Substitutions in an antibody Fv designed against a thiamine biosynthesis protein

The target, from Leptospirillum ferrooxidans: MSDDEHIYVNGDPYVFSRGKTVTVLLEELGFADRQVVVELNLLILQKEEWHQTGLNPGDRVEIIGFVGGGSLLFPTCL

The starting Fv: VH: EVQLQQSGPELVKPGASVKVSCKASGYTSDGPRMYWVKQNHGESLEWIAYIHTDLEVVFYNQKFQGKATVTLDKSSSTAFMHLNSLTSEDSAVYYCARLGKDDFFWGQGTLVTVSA VL: QAVVTQESALTTSPGETVTLTCRSSTGVKLNNYVVNWVQEKPDHLFSGLIGVRNLRFPGVPARFSGSLTGDKAVLTITGAQTEDEAIYFCALEKSFMEVFGGGTKLTVL

The predicted pose of the binder on its target:
Amino acid sequence: MSDDEHIYVNGDPYVFSRGKTVTVLLEELGFADRQVVVELNLLILQKEEWHQTGLNPGDRVEIIGFVGGGSLLFPTCL
Amino acid sequence: EVQLQQSGPELVKPGASVKVSCKASGYTSDGPRMYWVKQNHGESLEWIAYIHTDLEVVFYNQKFQGKATVTLDKSSSTAFMHLNSLTSEDSAVYYCARLGKDDFFWGQGTLVTVSA
Amino acid sequence: QAVVTQESALTTSPGETVTLTCRSSTGVKLNNYVVNWVQEKPDHLFSGLIGVRNLRFPGVPARFSGSLTGDKAVLTITGAQTEDEAIYFCALEKSFMEVFGGGTKLTVL
């Protein structure tokens, strides 16, 4: 795979098409209906920004989610 | 400009506790991560914990679980670190630091000296 | 075992190019981390130099640049100056893992 097709999700390389949005990423990962916090390149993205925020190769995305009862998913368990 | 102002030096006896504060002031970035860092004898650095500022959830270095407790008071923009059951090995300079996309700001350090 | 190693000390002269290395010593792939470079000047004055995706933080002189491969991160000072005499740390950040290198003391004579 060329480097032009990788982002990093919670530190791991993830193949993702250039310019597709954070919303699409969350849908691919199964988090469309979950409460999550998203950081893009160490900047917290508000949920209202996800639909319009495109991702590019080399982008670093951190996704922090909740499981039932208010517990947090650690990024390595996503 | 963002400043991280830490509480002053502490001289304490073994077995005591100390609470270090770190207040953010000025224009702040939206960086999600505030760290507590220990500097041993002016050289090596060890992270202690970090707090995700939006979630107010703390992640600890396993080495410091039980030793350190970190809290955040968002209304005063102040983070606190409580160190318990102090020994001479806890004597160090402790820093808070805030990491974001556009900045990596550090507090001035708080000297903690544990002396019988 | 340290996750990364740095040169303990380096000496350079004004105007010269010097490289500081943060090398994986345990098989950790450094490009899986956000690698930051931090400068410590006398009296515990810490400041960030290089952050996410090897970008310089605003205000950092252009002579500082970073590069990253899977097994090492490099800080390059192109045309070192006397005020660059300091201790330089690499800092690796990945979710629950924060690791500092041991620091490199740079002397500019």
């Amino acid at each position: 795979m060329s480097d032009d097709e990788h982002i990093y999700v919670n530190g791991d390389p993830y193949v993702f098409s250039r310019g597709k949005t954070v919303t699409v990423l969350l849908e691919e990962l199964g988090f469309a209906d979950r409460q999550v916090v998203v950081e893009l390149n160490l900047l917290i993205l508000q949920k209202e920004e996800w639909h319009q925020t495109g991702l590019n190769p080399g982008d670093r995305v951190e996704i922090i989610g909740f499981v039932g009862g208010g517990s947090l998913l650690f990024p390595t368990c996503l | 400009e963002v400043q991280l102002q830490q509480s002053g030096p502490e001289l304490v006896k073994p077995g005591a506790s100390v609470k270090v504060s770190c207040k953010a002031s000025g224009y702040t970035s939206d960086g999600p991560r505030m760290y507590w860092v220990k500097q041993n004898h002016g050289e090596s650095l060890e992270w202690i914990a970090y707090i995700h500022t939006d979630l107010e959830v703390v992640f600890y270095n396993q080495k410091f679980q039980g030793k350190a407790t970190v809290t955040l008071d968002k209304s005063s923009s102040t983070a606190f670190m409580h160190l318990n059951s102090l020994t001479s090995e806890d004597s160090a300079v402790y820093y808070c630091a805030r990491l974001g996309k556009d900045d990596f700001f550090w507090g001035q350090g708080t000297l903690v000296t544990v002396s019988a | 075992q340290a996750v990364v190693t740095q040169e303990s000390a380096l000496t350079t002269s004004p105007g010269e190019t010097v490289t500081l290395t943060c090398r994986s010593s345990t098989g950790v792939k450094l490009n899986n981390y956000v690698v930051n470079w931090v400068q410590e000047k006398p009296d515990h004055l810490f400041s960030g130099l290089i952050g996410v995706r090897n970008l310089r933080f605003p205000g950092v002189p252009a002579r500082f640049s970073g590069s990253l491969t899977g097994d090492k991160a490099v800080l390059t000072i192109t045309g070192a100056q006397t005020e660059d005499e300091a201790i330089y740390f690499c800092a690796l950040e990945k979710s629950f893992m924060e690791v500092f290198g041991g620091g490199t003391k740079l002397t500019v004579l």

The site combined hydrophobic side chains (Val37, Leu42, Ile44, Ile64 and Phe66) with acidic ones (Asp12, Glu39 and Asp59). The heavy chain faced Glu39 and most of the hydrophobic surface, while the light chain met the segments around Asp12 and Asp59. Antibody residues carry the prefix H: (heavy) or L: (light) and are numbered sequentially along each chain, whereas target residues have no prefix. All structures and binding effects were computed, and confirming them would require experiments. Each variant was built on and compared with the template, the best design up to that point.

1. Substituting H:Pro32 to Asp, L:Asn31 to Phe and L:Val34 to Glu was predicted to be harmful, and the starting Fv remained the template. H:Pro32 in CDR-H1 had rested against Glu39, Leu42 and Ile44. In CDR-L1, L:Asn31 had hydrogen-bonded to Tyr8 and Arg60, and L:Val34 had grazed Leu42 and Arg60. The variant could not be placed reliably, so repulsion between the new aspartate and Glu39 was only one possible cause.

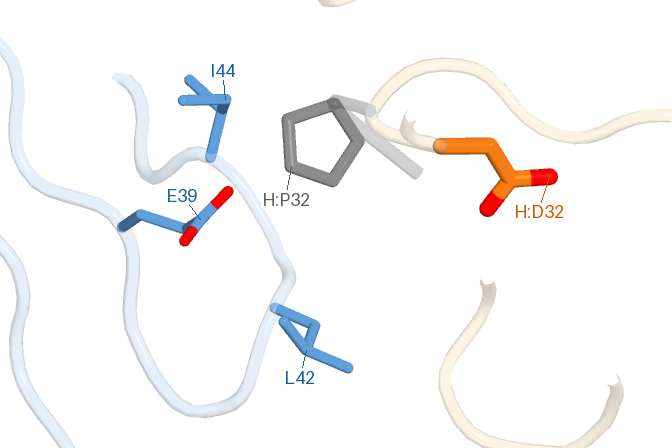
H:Pro32 to Asp beside Glu39, Leu42 and Ile44, with the old side chain gray, the new one orange and target residues blue. Here and below, any dashes link polar atoms that lie close in one sampled model; the text follows the consensus of the predictions, so the two can differ.

2. Predicted affinity rose with L:Val34 to Ile, L:Arg53 to Lys and L:Lys94 to Arg, and this variant became the template. The larger isoleucine made fuller contact with Leu42 and Arg60. In CDR-L2, L:Lys53 kept the salt bridge to Asp59 but exchanged contacts with Pro57 and Gly58 for one with Asn41. In CDR-L3, L:Arg94 preserved the contact with Gly11 and the salt bridge to Asp12. This comparison could not apportion the gain among the three.

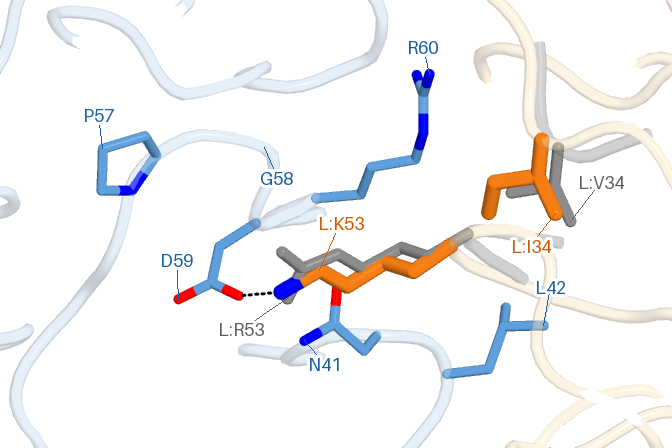
L:Arg53 to Lys and L:Val34 to Ile, with Asn41, Leu42, Asp59 and Arg60.

3. L:Ser95 to Lys, in CDR-L3, was expected to enhance affinity and was carried forward. The serine had hydrogen-bonded to the backbone of Asn10, whereas the lysine joined L:Arg94 in pairing with Asp12. The added charge attraction apparently outweighed the loss of that bond and of some heavy-chain packing.

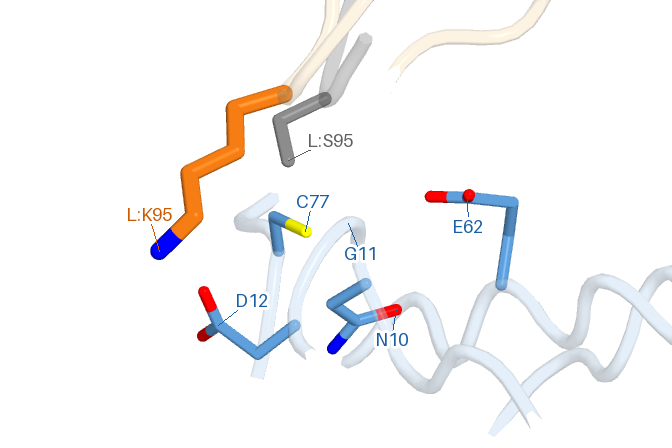
L:Ser95 to Lys, with Asn10, Gly11, Asp12 and Glu62.

4. L:Asn31 to Lys left predicted affinity essentially unchanged and was not retained. The backbone hydrogen bond with Arg60 persisted, and the lysine added a salt bridge to Asp3. That partner lay near the target's N-terminus, where mobility and exposure to water may have made an ion pair worth little.

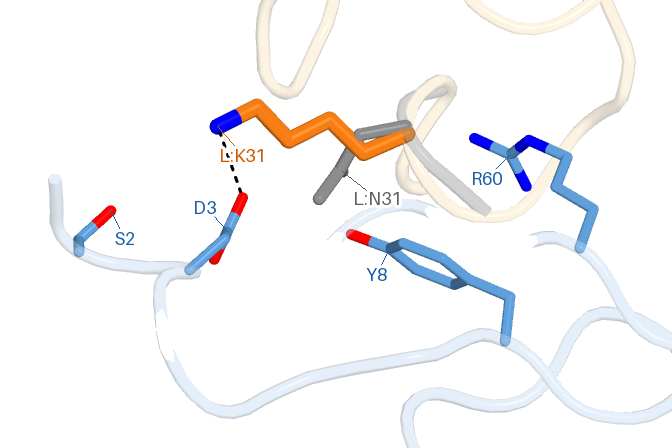
L:Asn31 to Lys, with Asp3, Tyr8 and Arg60.

5. Reverting L:Arg94 to Lys was expected to reduce affinity, so arginine stayed. Both residues lay against Gly11 and paired with Asp12, but only arginine also hydrogen-bonded to the Gly11 backbone. Its guanidinium group, which can engage several acceptors at once, probably offered more here than charge alone.

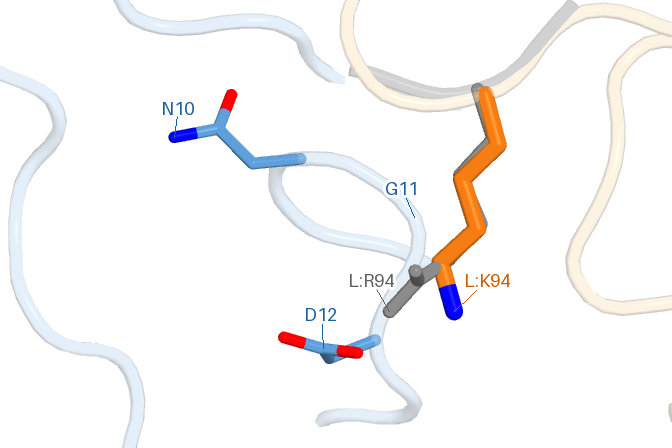
L:Arg94 to Lys, with Asn10, Gly11 and Asp12.

6. With H:Gly31 to Arg, H:Gly100 to Asn and L:Lys53 to Asn, predicted affinity fell sharply, and the template was kept. Like the glycines they replaced, H:Arg31 in CDR-H1 found no lasting partner and H:Asn100 in CDR-H3 only brushed Leu42. L:Asn53 lost the Asp59 salt bridge and the packing against Asn41 and Gly58, making only marginal contact with Arg60. The hydrogen bond from H:His52 to Glu39 also disappeared. The broken salt bridge was a plausible cause, though the substitutions were confounded.

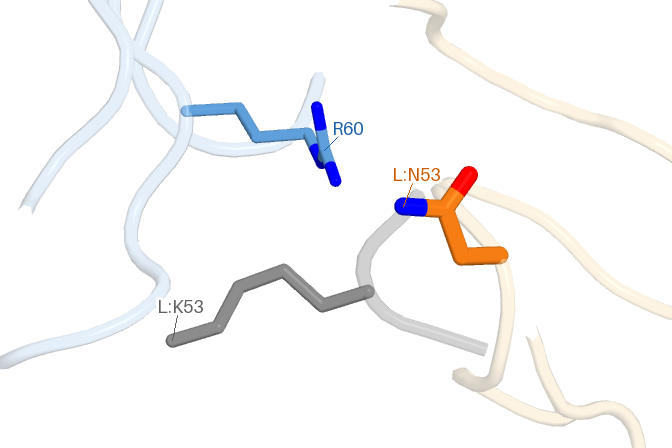
L:Lys53 to Asn near Arg60, with the template superimposed on the variant's pose.

7. H:Arg33 to Tyr, in CDR-H1, was predicted to be very harmful and was discarded. The tyrosine still touched and hydrogen-bonded to Glu39, but the salt bridge was gone, as was the one between L:Lys95 and Asp12. A neutral hydrogen bond seemed a poor replacement for a positive charge at this carboxylate, despite new light-chain contacts elsewhere.

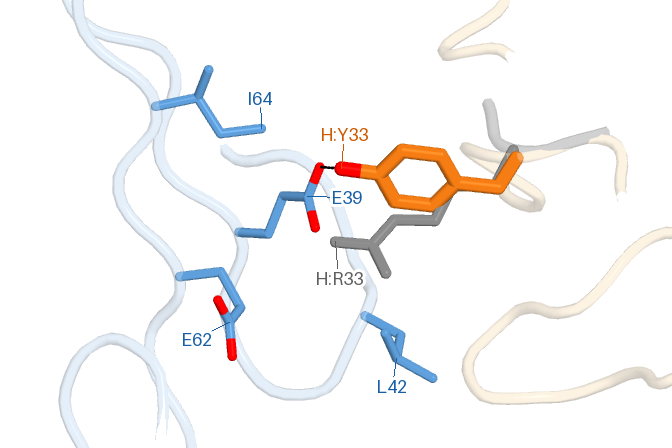
H:Arg33 to Tyr, with Glu39, Leu42, Glu62 and Ile64.

8. On its own, L:Lys53 to Asn was expected to reduce affinity greatly, and lysine was retained. It had contacted Asn41 and Gly58 while pairing with Asp59. The variant gave no dependable model of the complex, but a short, neutral amide cannot form that salt bridge. This substitution could therefore have sufficed for the decline in variant 6.

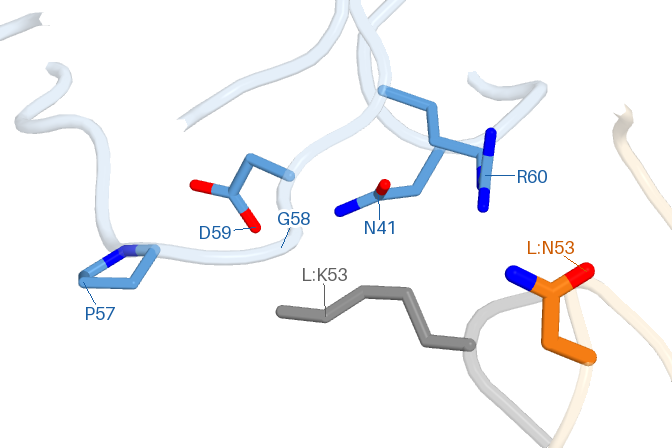
L:Lys53 to Asn near Asn41, Gly58 and Asp59, with the variant superimposed on the template's pose.

9. H:Gly100 to Ser was predicted to be harmless but offered no advantage, and the template stood. Serine, like glycine, only skimmed Leu42. The neighbouring H:Lys101 lost its contact with Leu43 at no evident cost.

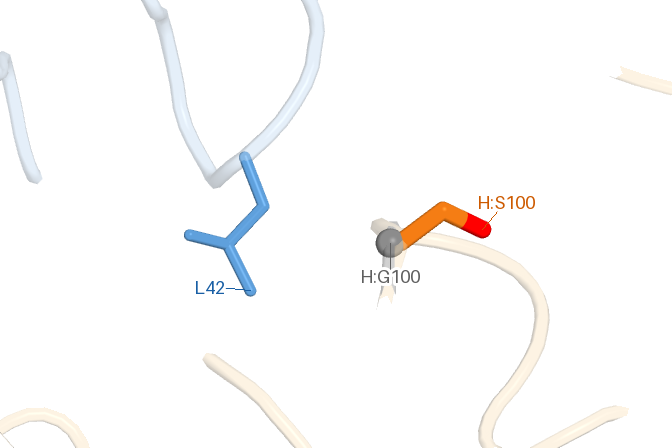
H:Gly100 to Ser, with Leu42.

10. Predicted affinity held steady with H:Pro32 to Leu, which was not adopted. The proline had no persistent target contact in this template, and the leucine made none either. Small shifts in packing elsewhere, with gains at Glu39 and Ile64 and a loss at Leu43, appeared to have little net effect.

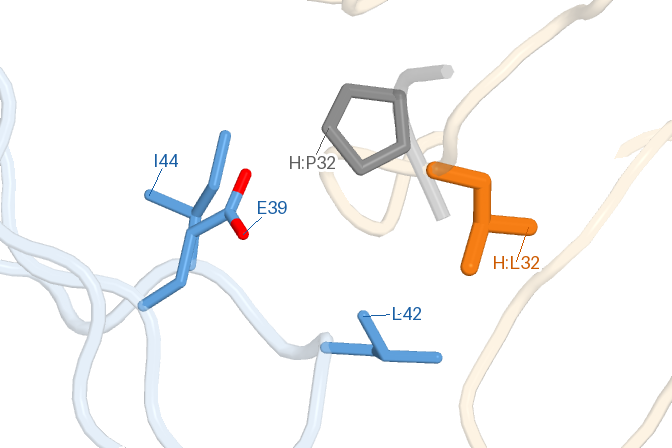
H:Pro32 to Leu, with Glu39, Leu42 and Ile44.

11. L:Val52 to Met, in CDR-L2, lowered predicted affinity and was set aside. Methionine kept the valine's contacts with Asn41 and Arg60 and also reached Leu42, so the contacts did not explain the decline. Ordering a long, flexible side chain may have cost more than the extra packing returned.

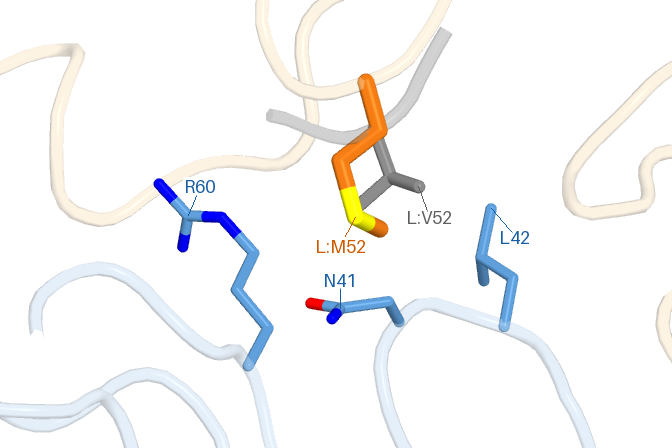
L:Val52 to Met, with Asn41, Leu42 and Arg60.

12. H:Asp54 to Leu, in CDR-H2, was predicted to be helpful and entered the template. The aspartate had scarcely reached Ile44, whereas leucine settled against both Val37 and Ile44. These aliphatic residues probably favored a nonpolar neighbour over a carboxylate, which is costly to remove from water. H:Pro32 also regained contact with Glu39 and Leu42, and H:Lys101 formed a main-chain hydrogen bond with Leu42.

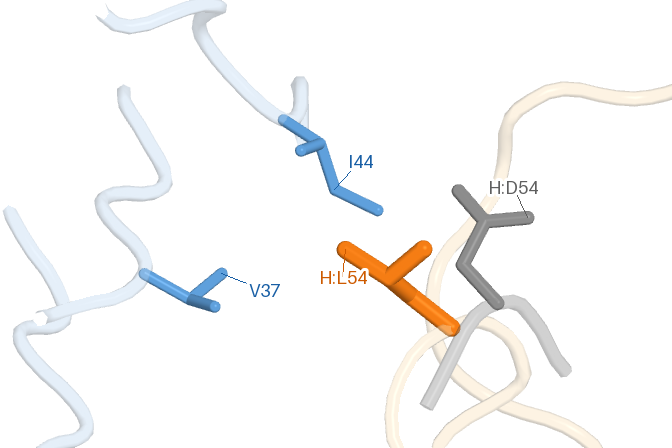
H:Asp54 to Leu, with Val37 and Ile44.

13. Predicted affinity fell with H:Gly31 to Asn, so glycine remained. Neither residue engaged the target steadily. Although contacts appeared elsewhere, the main-chain bond between H:Lys101 and Leu42 was lost. The effect was presumably indirect, perhaps reflecting a loop conformation more accessible to glycine.

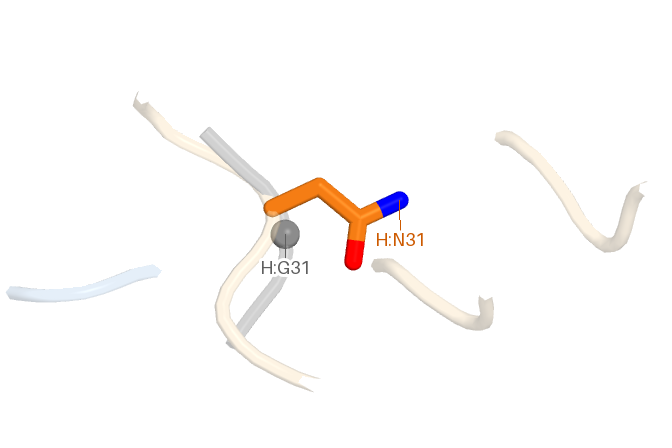
H:Gly31 to Asn, with no target residue near enough to be drawn.

14. Combining H:Gly31 to Asn, H:Gly100 to Ser and L:Tyr33 to His was expected to reduce affinity, and none was kept. H:Asn31 and H:Ser100 made only glancing contact with Ile44 and Leu42, respectively, while L:His33 in CDR-L1 maintained the backbone hydrogen bond with Arg60. H:Leu54 lost its contact with Val37, and H:Pro32 those with Glu39 and Leu42. Because the asparagine had been unfavorable alone, the histidine's effect remained unresolved.

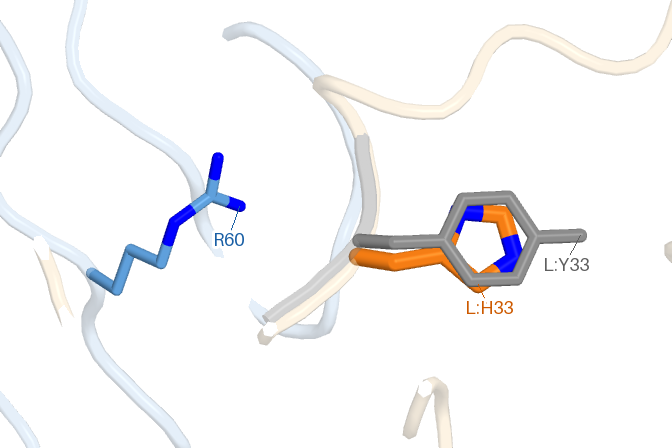
L:Tyr33 to His, with Arg60.

15. H:Leu55 to Val, in CDR-H2, was predicted to be neutral, and leucine stayed. The shorter valine still met Phe66 but no longer reached Val37 or Ile64. A new contact between H:His52 and Ile64 may have compensated.

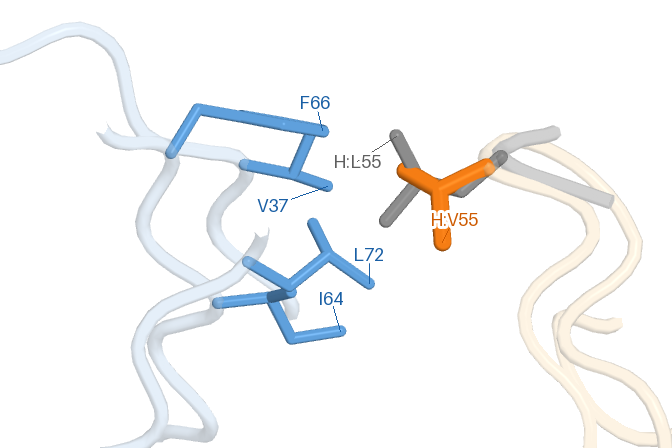
H:Leu55 to Val, with Val37, Ile64, Phe66 and Leu72.

The best design overall was variant 12: VH: EVQLQQSGPELVKPGASVKVSCKASGYTSDGPRMYWVKQNHGESLEWIAYIHTLLEVVFYNQKFQGKATVTLDKSSSTAFMHLNSLTSEDSAVYYCARLGKDDFFWGQGTLVTVSA VL: QAVVTQESALTTSPGETVTLTCRSSTGVKLNNYIVNWVQEKPDHLFSGLIGVKNLRFPGVPARFSGSLTGDKAVLTITGAQTEDEAIYFCALERKFMEVFGGGTKLTVL

It carried H:Asp54 to Leu, L:Val34 to Ile, L:Arg53 to Lys, L:Lys94 to Arg and L:Ser95 to Lys. Its predicted affinity was far above that of the starting Fv, and its interface was modelled with moderate confidence.

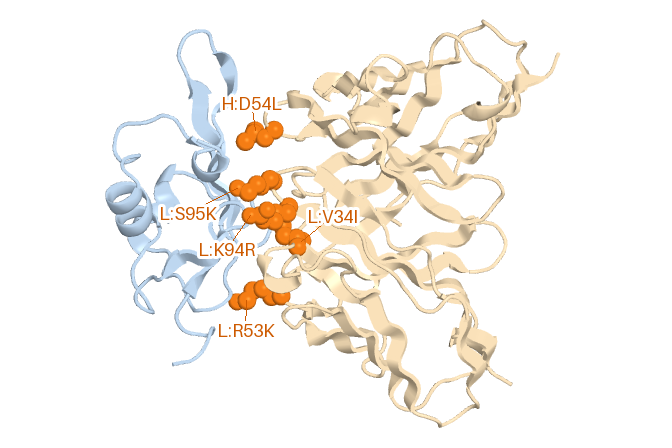
The whole final complex, with the target pale blue, the Fv pale orange and side chains that differ from the start as orange spheres.

Taken together, the predictions favored positive side chains opposite three target carboxylates: H:Arg33 at Glu39, L:Lys53 at Asp59, and L:Arg94 with L:Lys95 at Asp12. At L:94, arginine was preferred to lysine. They also favored aliphatic residues on the hydrophobic surface, particularly H:Leu54 against Val37 and Ile44, with either leucine or valine at H:55 against Phe66. L:Ile34 against Leu42 belonged to the preferred design but was never tested alone. The changes to avoid, by these estimates, were above all neutral replacements for H:Arg33 or L:Lys53, followed by aspartate at H:54, methionine at L:52 and asparagine at H:31.